Designing a nanobody against a polyketide cyclase

The target was a polyketide cyclase from Pseudomonadota, possibly just one domain of the protein. The site combined a largely hydrophobic helical surface with neighbouring strands and polar loops.

Target sequence: MKTVHVEARTLAPAAEIWRLWLDVENSPQWDTDVEWSRMNGPFSVGHRGEFKLKNGPRLSFVLDEVREQQSYANTVRFFPGFHVRFTHEIRRGSGKGIVVQHGAQFSGPLAPILGLVLRKKIHAALSLAMKNMVALAERRPQPAASQAA

Starting nanobody: QVQLQESGGGLVQAGGSLTLSCAVSGLIPSIILMGWFRQAPGKEREFVAAILSSDDSTYYTDSVKGRFTISRDNAKNTVFLQMNSLKPEDTAVYYCAAILFGESGGGQGFLLSYYWGQGTQVTVSS

The predicted pose of the binder on its target:
């Protein structure tokens, strides 16, 4: 009840998934519940960002894990007593390609009950965002030029 | 869309009682729970009590269990916090809150929306 995860397998390169994650200002392209999003500093542990939910509040987050092309996590304090740590991981699949995982970990005094109440909605929301993000990653030109040109 | 107005705060001696009320207007059908929170001077706002919309289950922070009772009227337009056996440590501004599902479209945006009232001061003298 404390954690919800979704996974997708893709042939998209890990670097492309990583680029989409780091492009915080354009995250609404795949995270369609977000109206706008931005970092208030570098994309590294301890630094903060903000986002505005469509028809919802403006929220802040802090990055607490960043491992290049592997994982990152950010914690959102929705309100006193309910925090959500969003996890983002890339790992090798059993064949060619990678597995991308998004997750939500709940904490705070209301986490047990809100985790139960919200579980299906959170899973559906994470699934949709994952589908959208992977579709973008699989359509984008591969940027080998960014290293060699 | 949701407006909340607290009332019932005041000055009371330790051991006394108060009842806080929260009038809810502009009600949105997707309210998940109503709750009371408090903020003492120099501290962050903290959870006190909640009542779940689906079955009226109640939840309390440990320091108020057995002393405070959250309840709701039949029309669900008013939420109450009965505070008994008050202690100086209960001194704070008390806020009513409504927590709702937002419109969901994906991602990290599984949306919770929440609304706060303006707060009502409770002061417990020793």
């Amino acid at each position: 009840m404390k954690t919800v995860h979704v996974e997708a397998r893709t042939l998209a390169p890990a670097a492309e998934i990583w680029r989409l994650w780091l492009d915080v200002e354009n995250s609404p392209q795949w995270d369609t519940d977000v109206e706008w999003s931005r970092m208030n500093g570098p994309f590294s542990v301890g630094h903060r960002g903000e986002f505005k939910l469509k028809n919802g509040p403006r929220l802040s987050f802090v990055l607490d894990e960043v491992r290049e092309q592997q994982s990152y996590a950010n914690t959102v304090r929705f309100f006193p007593g309910f925090h959500v740590r969003f996890t983002h991981e890339i790992r090798r699949g059993s064949g060619k390609g990678i597995v991308v995982q998004h997750g939500a970990q709940f904490s705070g005094p209301l986490a047990p009950i809100l985790g139960l109440v919200l579980r299906k909605k959170i899973h559906a929301a994470l699934s949709l965002a994952m589908k959208n993000m992977v579709a973008l990653a699989e359509r984008r030109p591969q940027p080998a030029a960014s290293q060699a040109a | 869309q949701v407006q909340l107005q607290e009332s019932g705060g005041g000055l009371v001696q330790a051991g006394g009682s108060l009842t806080l009320s929260c009038a809810v207007s502009g009600l949105i059908p997707s309210i998940i729970l109503m709750g009371w929170f408090r903020q003492a001077p120099g501290k962050e706002r903290e959870f006190v009590a909640a009542i779940l919309s689906s079955d009226d289950s109640t939840y309390y922070t440990d320091s108020v269990k057995g002393r405070f009772t959250i309840s709701r009227d039949n029309a669900k337009n008013t939420v109450f916090l009965q505070m008994n056996s008050l202690k100086p440590e209960d001194t704070a501004v008390y806020y009513c809150a409504a927590i709702l599902f937002g419109e969901s479209g994906g991602g990290q945006g599984f949306l919770l929306s929440y609304y706060w009232g303006q707060g009502t001061q409770v002061t417990v003298s020793s």

Numbering runs sequentially along each chain, without an antibody scheme. Every structure and binding effect described here was computed, not measured.

At the outset, the nanobody's CDR1 and CDR2 lay against the target's helical surface, its framework met the target around Phe79 and Pro80, and its long CDR3 reached across the site. Each round mutated the incumbent, the best nanobody so far.

1. In the L33F + Q108D variant, predicted recognition of the target equalled that of the starting design. In CDR1, Phe33 kept the contact with target Leu114 and added Leu110. In CDR3, Gln108 had hydrogen-bonded to target Asp31 and Asn74, whereas aspartate only grazed Asp33. Gains and losses may have cancelled, and neither mutation was kept.

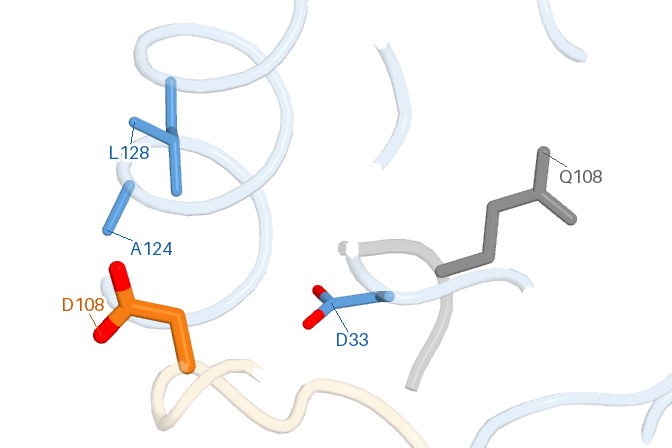
Q108D near target Asp33, Ala124 and Leu128, with the old binder overlaid on the new pose; old side chains are gray, new ones orange and target residues blue. Each close-up shows one of several predicted models, with close polar atoms joined by dashes; the text follows the consensus of the predictions, so the two can differ.

2. The predicted binding call for L52Y + S113L was a gain. In CDR2, Tyr52 retained leucine's contact with target Ile113 and also reached Val117, plausibly because its ring covered more of the helix. CDR3 Leu113 gave up serine's hydrogen bond to the backbone of target Asn55 and found no stable partner. Neither mutation was tested alone, and the pair became the incumbent.

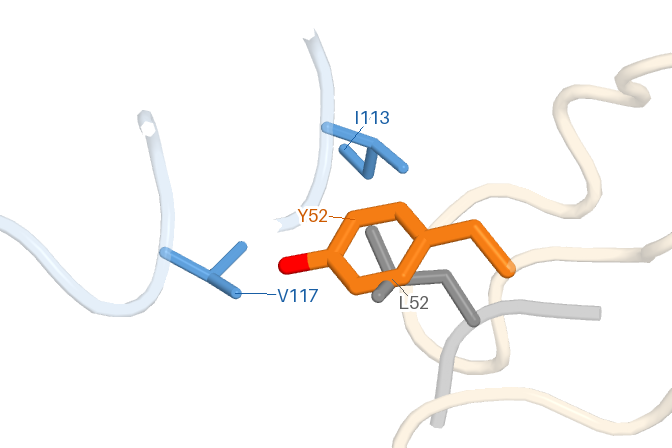
L52Y beside target Ile113 and Val117.

3. When it came to L33G + L111I, predicted binding got far worse. Binder Leu33 had rested against target Leu110, Ile113 and Leu114, and CDR3 Leu111 against Leu53, Gly56 and Pro57. The variant could not be placed reliably, so its contacts offered no explanation, although glycine would be expected to leave that hydrophobic helical patch uncovered.

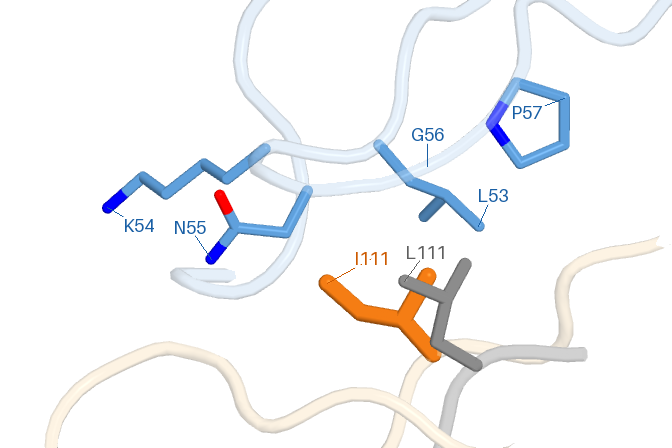
L111I with target residues Leu53 through Pro57.

4. F101L + Q108V came out ahead of the incumbent in the prediction. In CDR3, Phe101 had spanned target Val117, Leu118 and Lys121, while leucine touched only Leu118. Binder Gln108, by now only brushing the helix, gave way to a valine seated against target Ala124 and Ala125. A compact nonpolar group probably suited those alanines, but the credit was shared, and both mutations were carried forward.

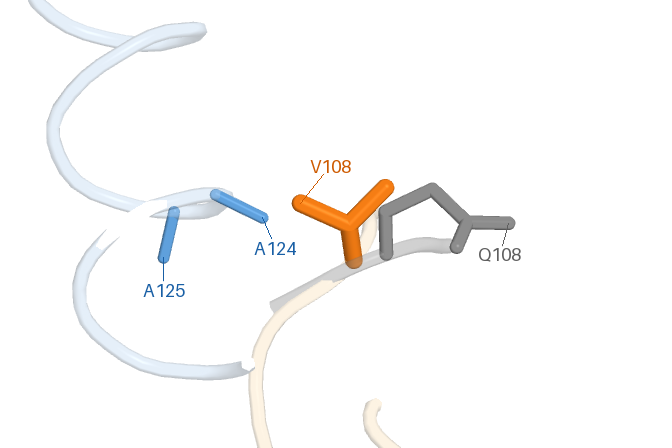
Q108V beside target Ala124 and Ala125.

5. With G105S + L112R, modelled recognition was about equal to the incumbent's. CDR3 Ser105 preserved glycine's backbone hydrogen bond to target Lys54 and added contact with Asn55. Arg112 abandoned leucine's place against target Phe78 and Phe82, merely skimming Gly56 and Pro57. A new salt bridge from binder Glu103 to target Lys121 may have compensated. The incumbent stayed.

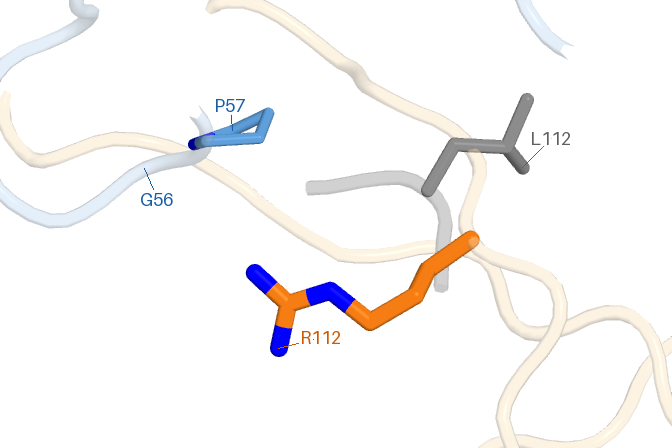
L112R near target Gly56 and Pro57, with the old binder overlaid on the new pose.

6. For Y52M + L101V, the computed binding call was a loss. Binder Met52 held target Ile113 but not Val117, which tyrosine had reached. Binder Val101 kept target Leu118 and added Lys121, while Gly105 lost its backbone bond to target Lys54. Thinner coverage of the helix was one possible cause.

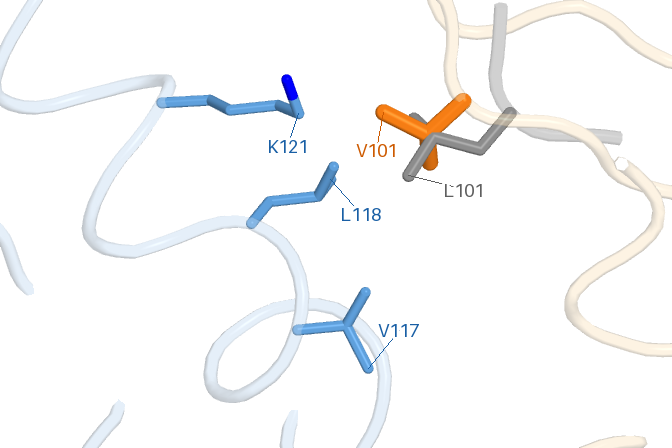
L101V with target Val117, Leu118 and Lys121.

7. With V108F + F110Y, predicted binding got worse. The pose shifted, and binder Phe108 left valine's alanine patch for target Leu53, Phe86 and Ile122. CDR3 Phe110 had nestled among target Phe78, Leu118, Lys121 and Ile122, but tyrosine lay against Asn55 instead. Hydrogen bonds from binder residues 104 to 106 also disappeared. Either the bulk or the hydroxyl could have displaced the loop.

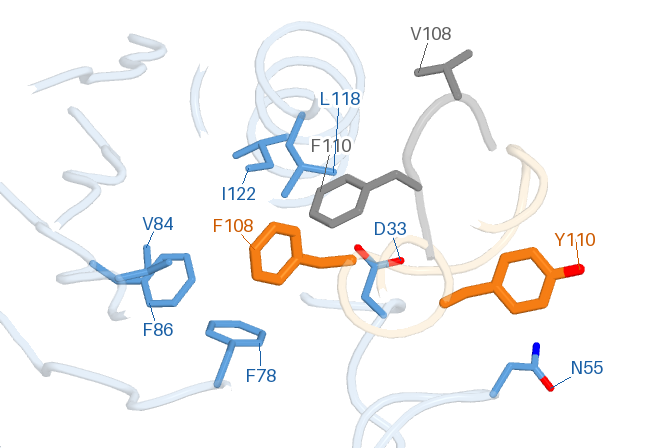
V108F + F110Y with target Asn55, Phe78, Phe86 and Ile122, the old binder overlaid on the new pose.

8. G105W + L111W was predicted to fall behind the incumbent. Binder Trp105 leaned on target Asn55 without glycine's backbone bond to Lys54. Trp111 lost leucine's contact with target Leu53 and lay along Asn55, Gly56 and Pro57. Binder Gly106 also let go of target Thr32, suggesting that the large rings interfered with the close approach of the backbone.

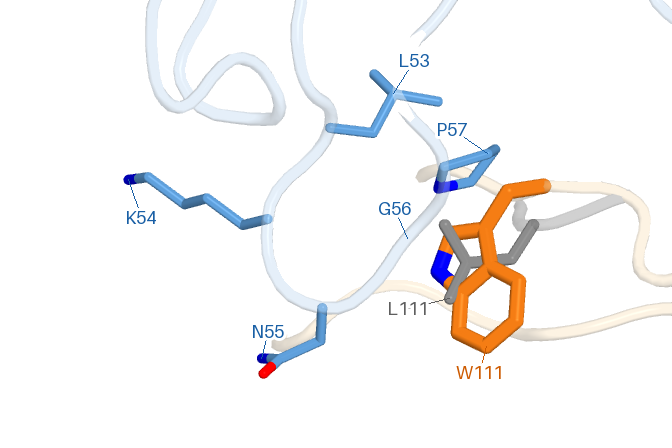
L111W with target residues Leu53 through Pro57.

9. In the V108A + L113N variant, predicted recognition was poorer than the incumbent's. Binder Val108 had touched target Ala124 and Ala125, and binder Leu113 had by then settled against Pro57. Neither replacement made a lasting contact, and backbone bonds to target Lys54 and Thr32 vanished. Alanine was presumably too short, and asparagine a poor partner for a proline ring.

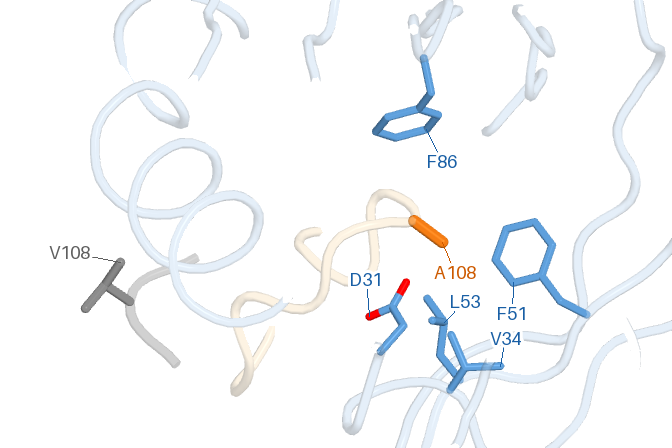
V108A with target Asp31, Val34, Phe51, Leu53 and Phe86, the old binder overlaid on the new pose.

10. The modelled binding call for L33P + F110Y was a large loss. Binder Pro33 retained only a glancing contact with target Leu114 from leucine's helical patch. The pose shifted, and binder Tyr110 again left phenylalanine's pocket for target Asn55, this time hydrogen-bonding to it. The repeat suggested that the hydroxyl favored a polar neighbour, though proline may have added its own penalty.

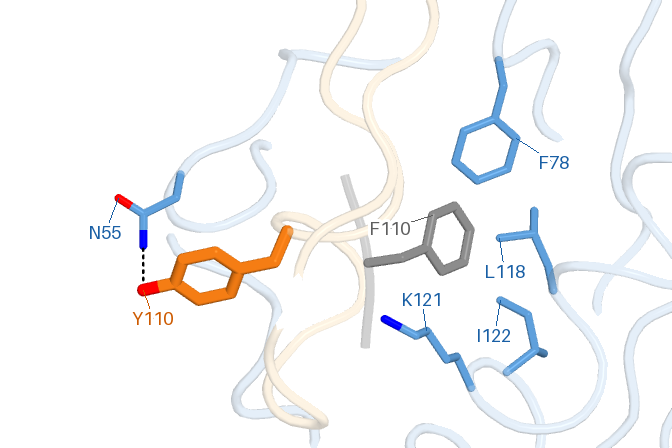
F110Y with target Asn55, Phe78, Leu118, Lys121 and Ile122.

11. When it came to Y59N + I99L, computed binding got worse. CDR2 Tyr59 had covered target Leu110 and Ile113, whereas asparagine scarcely reached Pro109. In CDR3, swapping Ile99 for leucine moved its contact from target Phe79 to Leu114. Either change could have loosened the hydrophobic fit.

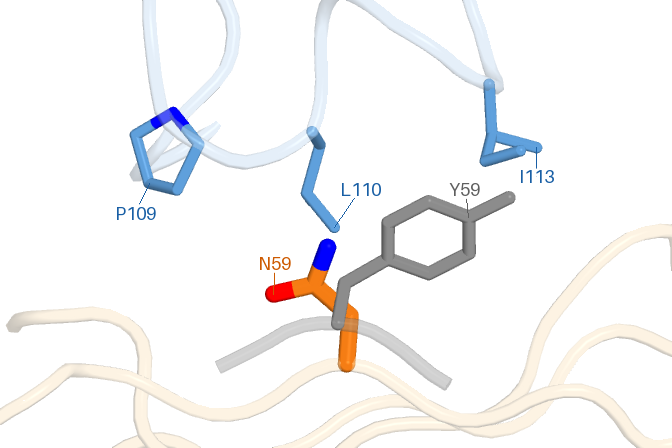
Y59N with target Pro109, Leu110 and Ile113.

12. Y52E + G107H came out far behind the incumbent in the prediction. Binder Glu52 kept target Ile113 but lost Val117, setting a charge beside a nonpolar surface. CDR3 His107 touched target Asp33 without glycine's backbone bond to it, and bonds from binder residues 104 to 106 to target Asp33, Lys54 and Thr32 went too. Both regions probably suffered.

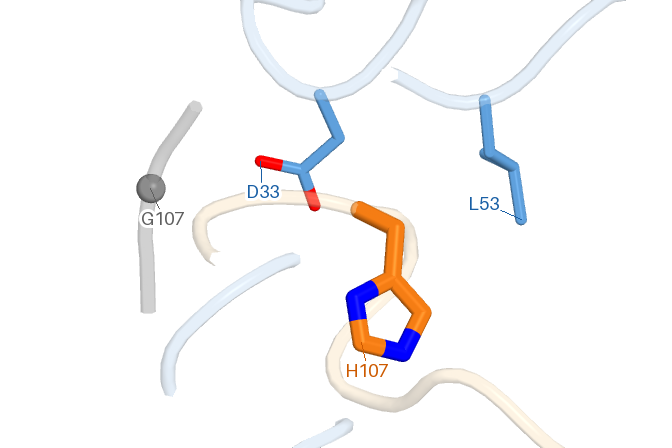
G107H near target Asp33 and Leu53, with the old binder overlaid on the new pose.

13. With Y59N + G107D, modelled recognition was poorer than the incumbent's. Binder Asn59 traded tyrosine's helix contacts for a hydrogen bond to the backbone of target Pro109. Binder Asp107 preserved the backbone bond to target Asp33, bonded to Thr32 and touched Leu128, although Gly106 lost its own bond to Thr32. The new polar contacts apparently did not repay the losses.

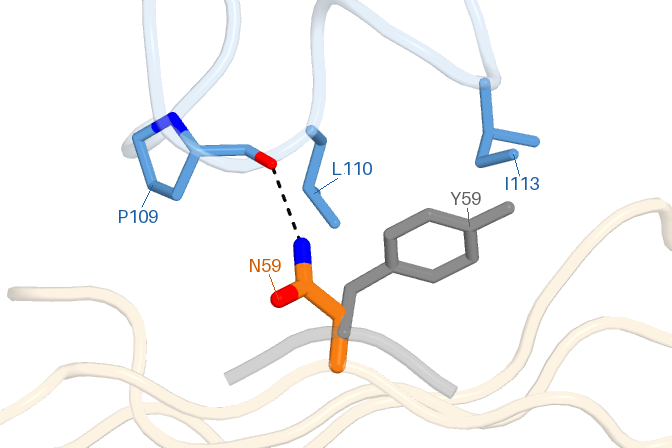
Y59N beside target Pro109, Leu110 and Ile113.

14. For G107Y + V108I, the predicted binding call was a loss. Binder Tyr107 lost glycine's bond to target Asp33 and made no persistent contact, while Ile108 kept target Ala125 but not Ala124. Backbone bonds to target Lys54 and Thr32 broke as well, hinting that this stretch of CDR3 had little room for added bulk.

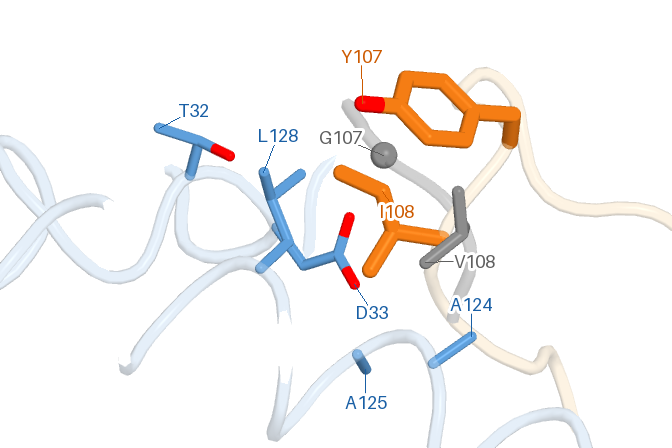
G107Y + V108I with target Thr32, Asp33, Ala124, Ala125 and Leu128.

15. With L111V + Y114I, predicted binding got better. Binder Val111 kept leucine's contacts with target Leu53 and Gly56 and added Pro57. CDR3 Ile114 rested on target Phe79, just as tyrosine had. These small contact differences did not clearly explain the gain or assign it to either mutation. Both were kept.

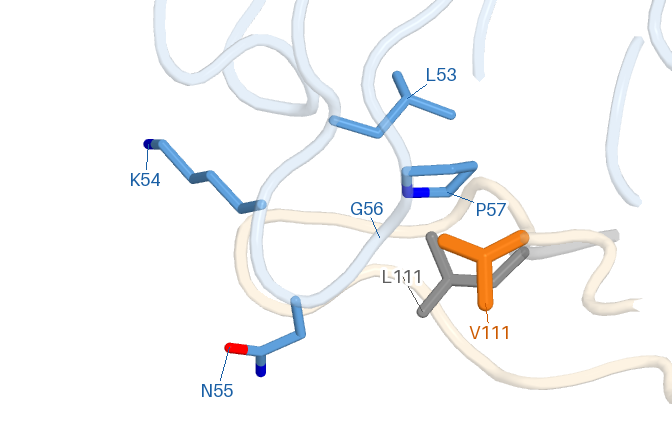
L111V with target residues Leu53 through Pro57.

The best design overall carried L52Y + F101L + Q108V + L111V + S113L + Y114I. It was predicted to bind far better than the starting nanobody, with a confidently modelled interface.

Final nanobody: QVQLQESGGGLVQAGGSLTLSCAVSGLIPSIILMGWFRQAPGKEREFVAAIYSSDDSTYYTDSVKGRFTISRDNAKNTVFLQMNSLKPEDTAVYYCAAILLGESGGGVGFVLLIYWGQGTQVTVSS

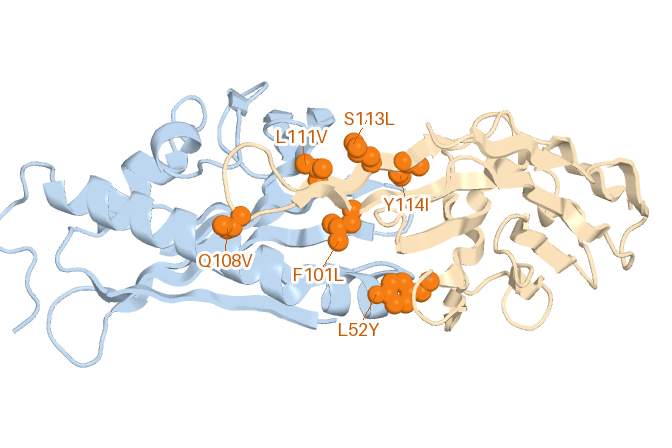
The final complex, with the target pale blue, the binder pale orange and side chains that differ from the start as orange spheres.

Because mutations came in pairs, the preferences at single positions remained inferences. The predictions favored hydrophobic cover for the target helix from Leu110 to Leu118, supplied by binder Leu33, Tyr52, Tyr59 and Leu101. They favored phenylalanine at binder 110, in the pocket lined by target Phe78, Leu118 and Ile122, and compact valines at 108, against target Ala124 and Ala125, and at 111, against Leu53, Gly56 and Pro57. Binder Ile99, Ile114 and framework Phe37 surrounded target Phe79. Framework Phe47 and Glu44, never varied, met target Leu110 and Arg77 respectively.

On the polar side, the predictions favored keeping binder Ser104 and the glycines of CDR3, which hydrogen-bonded to target Thr32, Asp33 and Lys54. Serine at binder 105 and arginine at 112 were tolerated together, as were phenylalanine at 33 and aspartate at 108, without benefit. The substitutions to avoid were those found in variants predicted to bind worse: glycine or proline at 33, methionine or glutamate at 52, asparagine at 59, bulky residues at 105, anything tried in place of Gly107, alanine, isoleucine or phenylalanine at 108, and tyrosine at 110.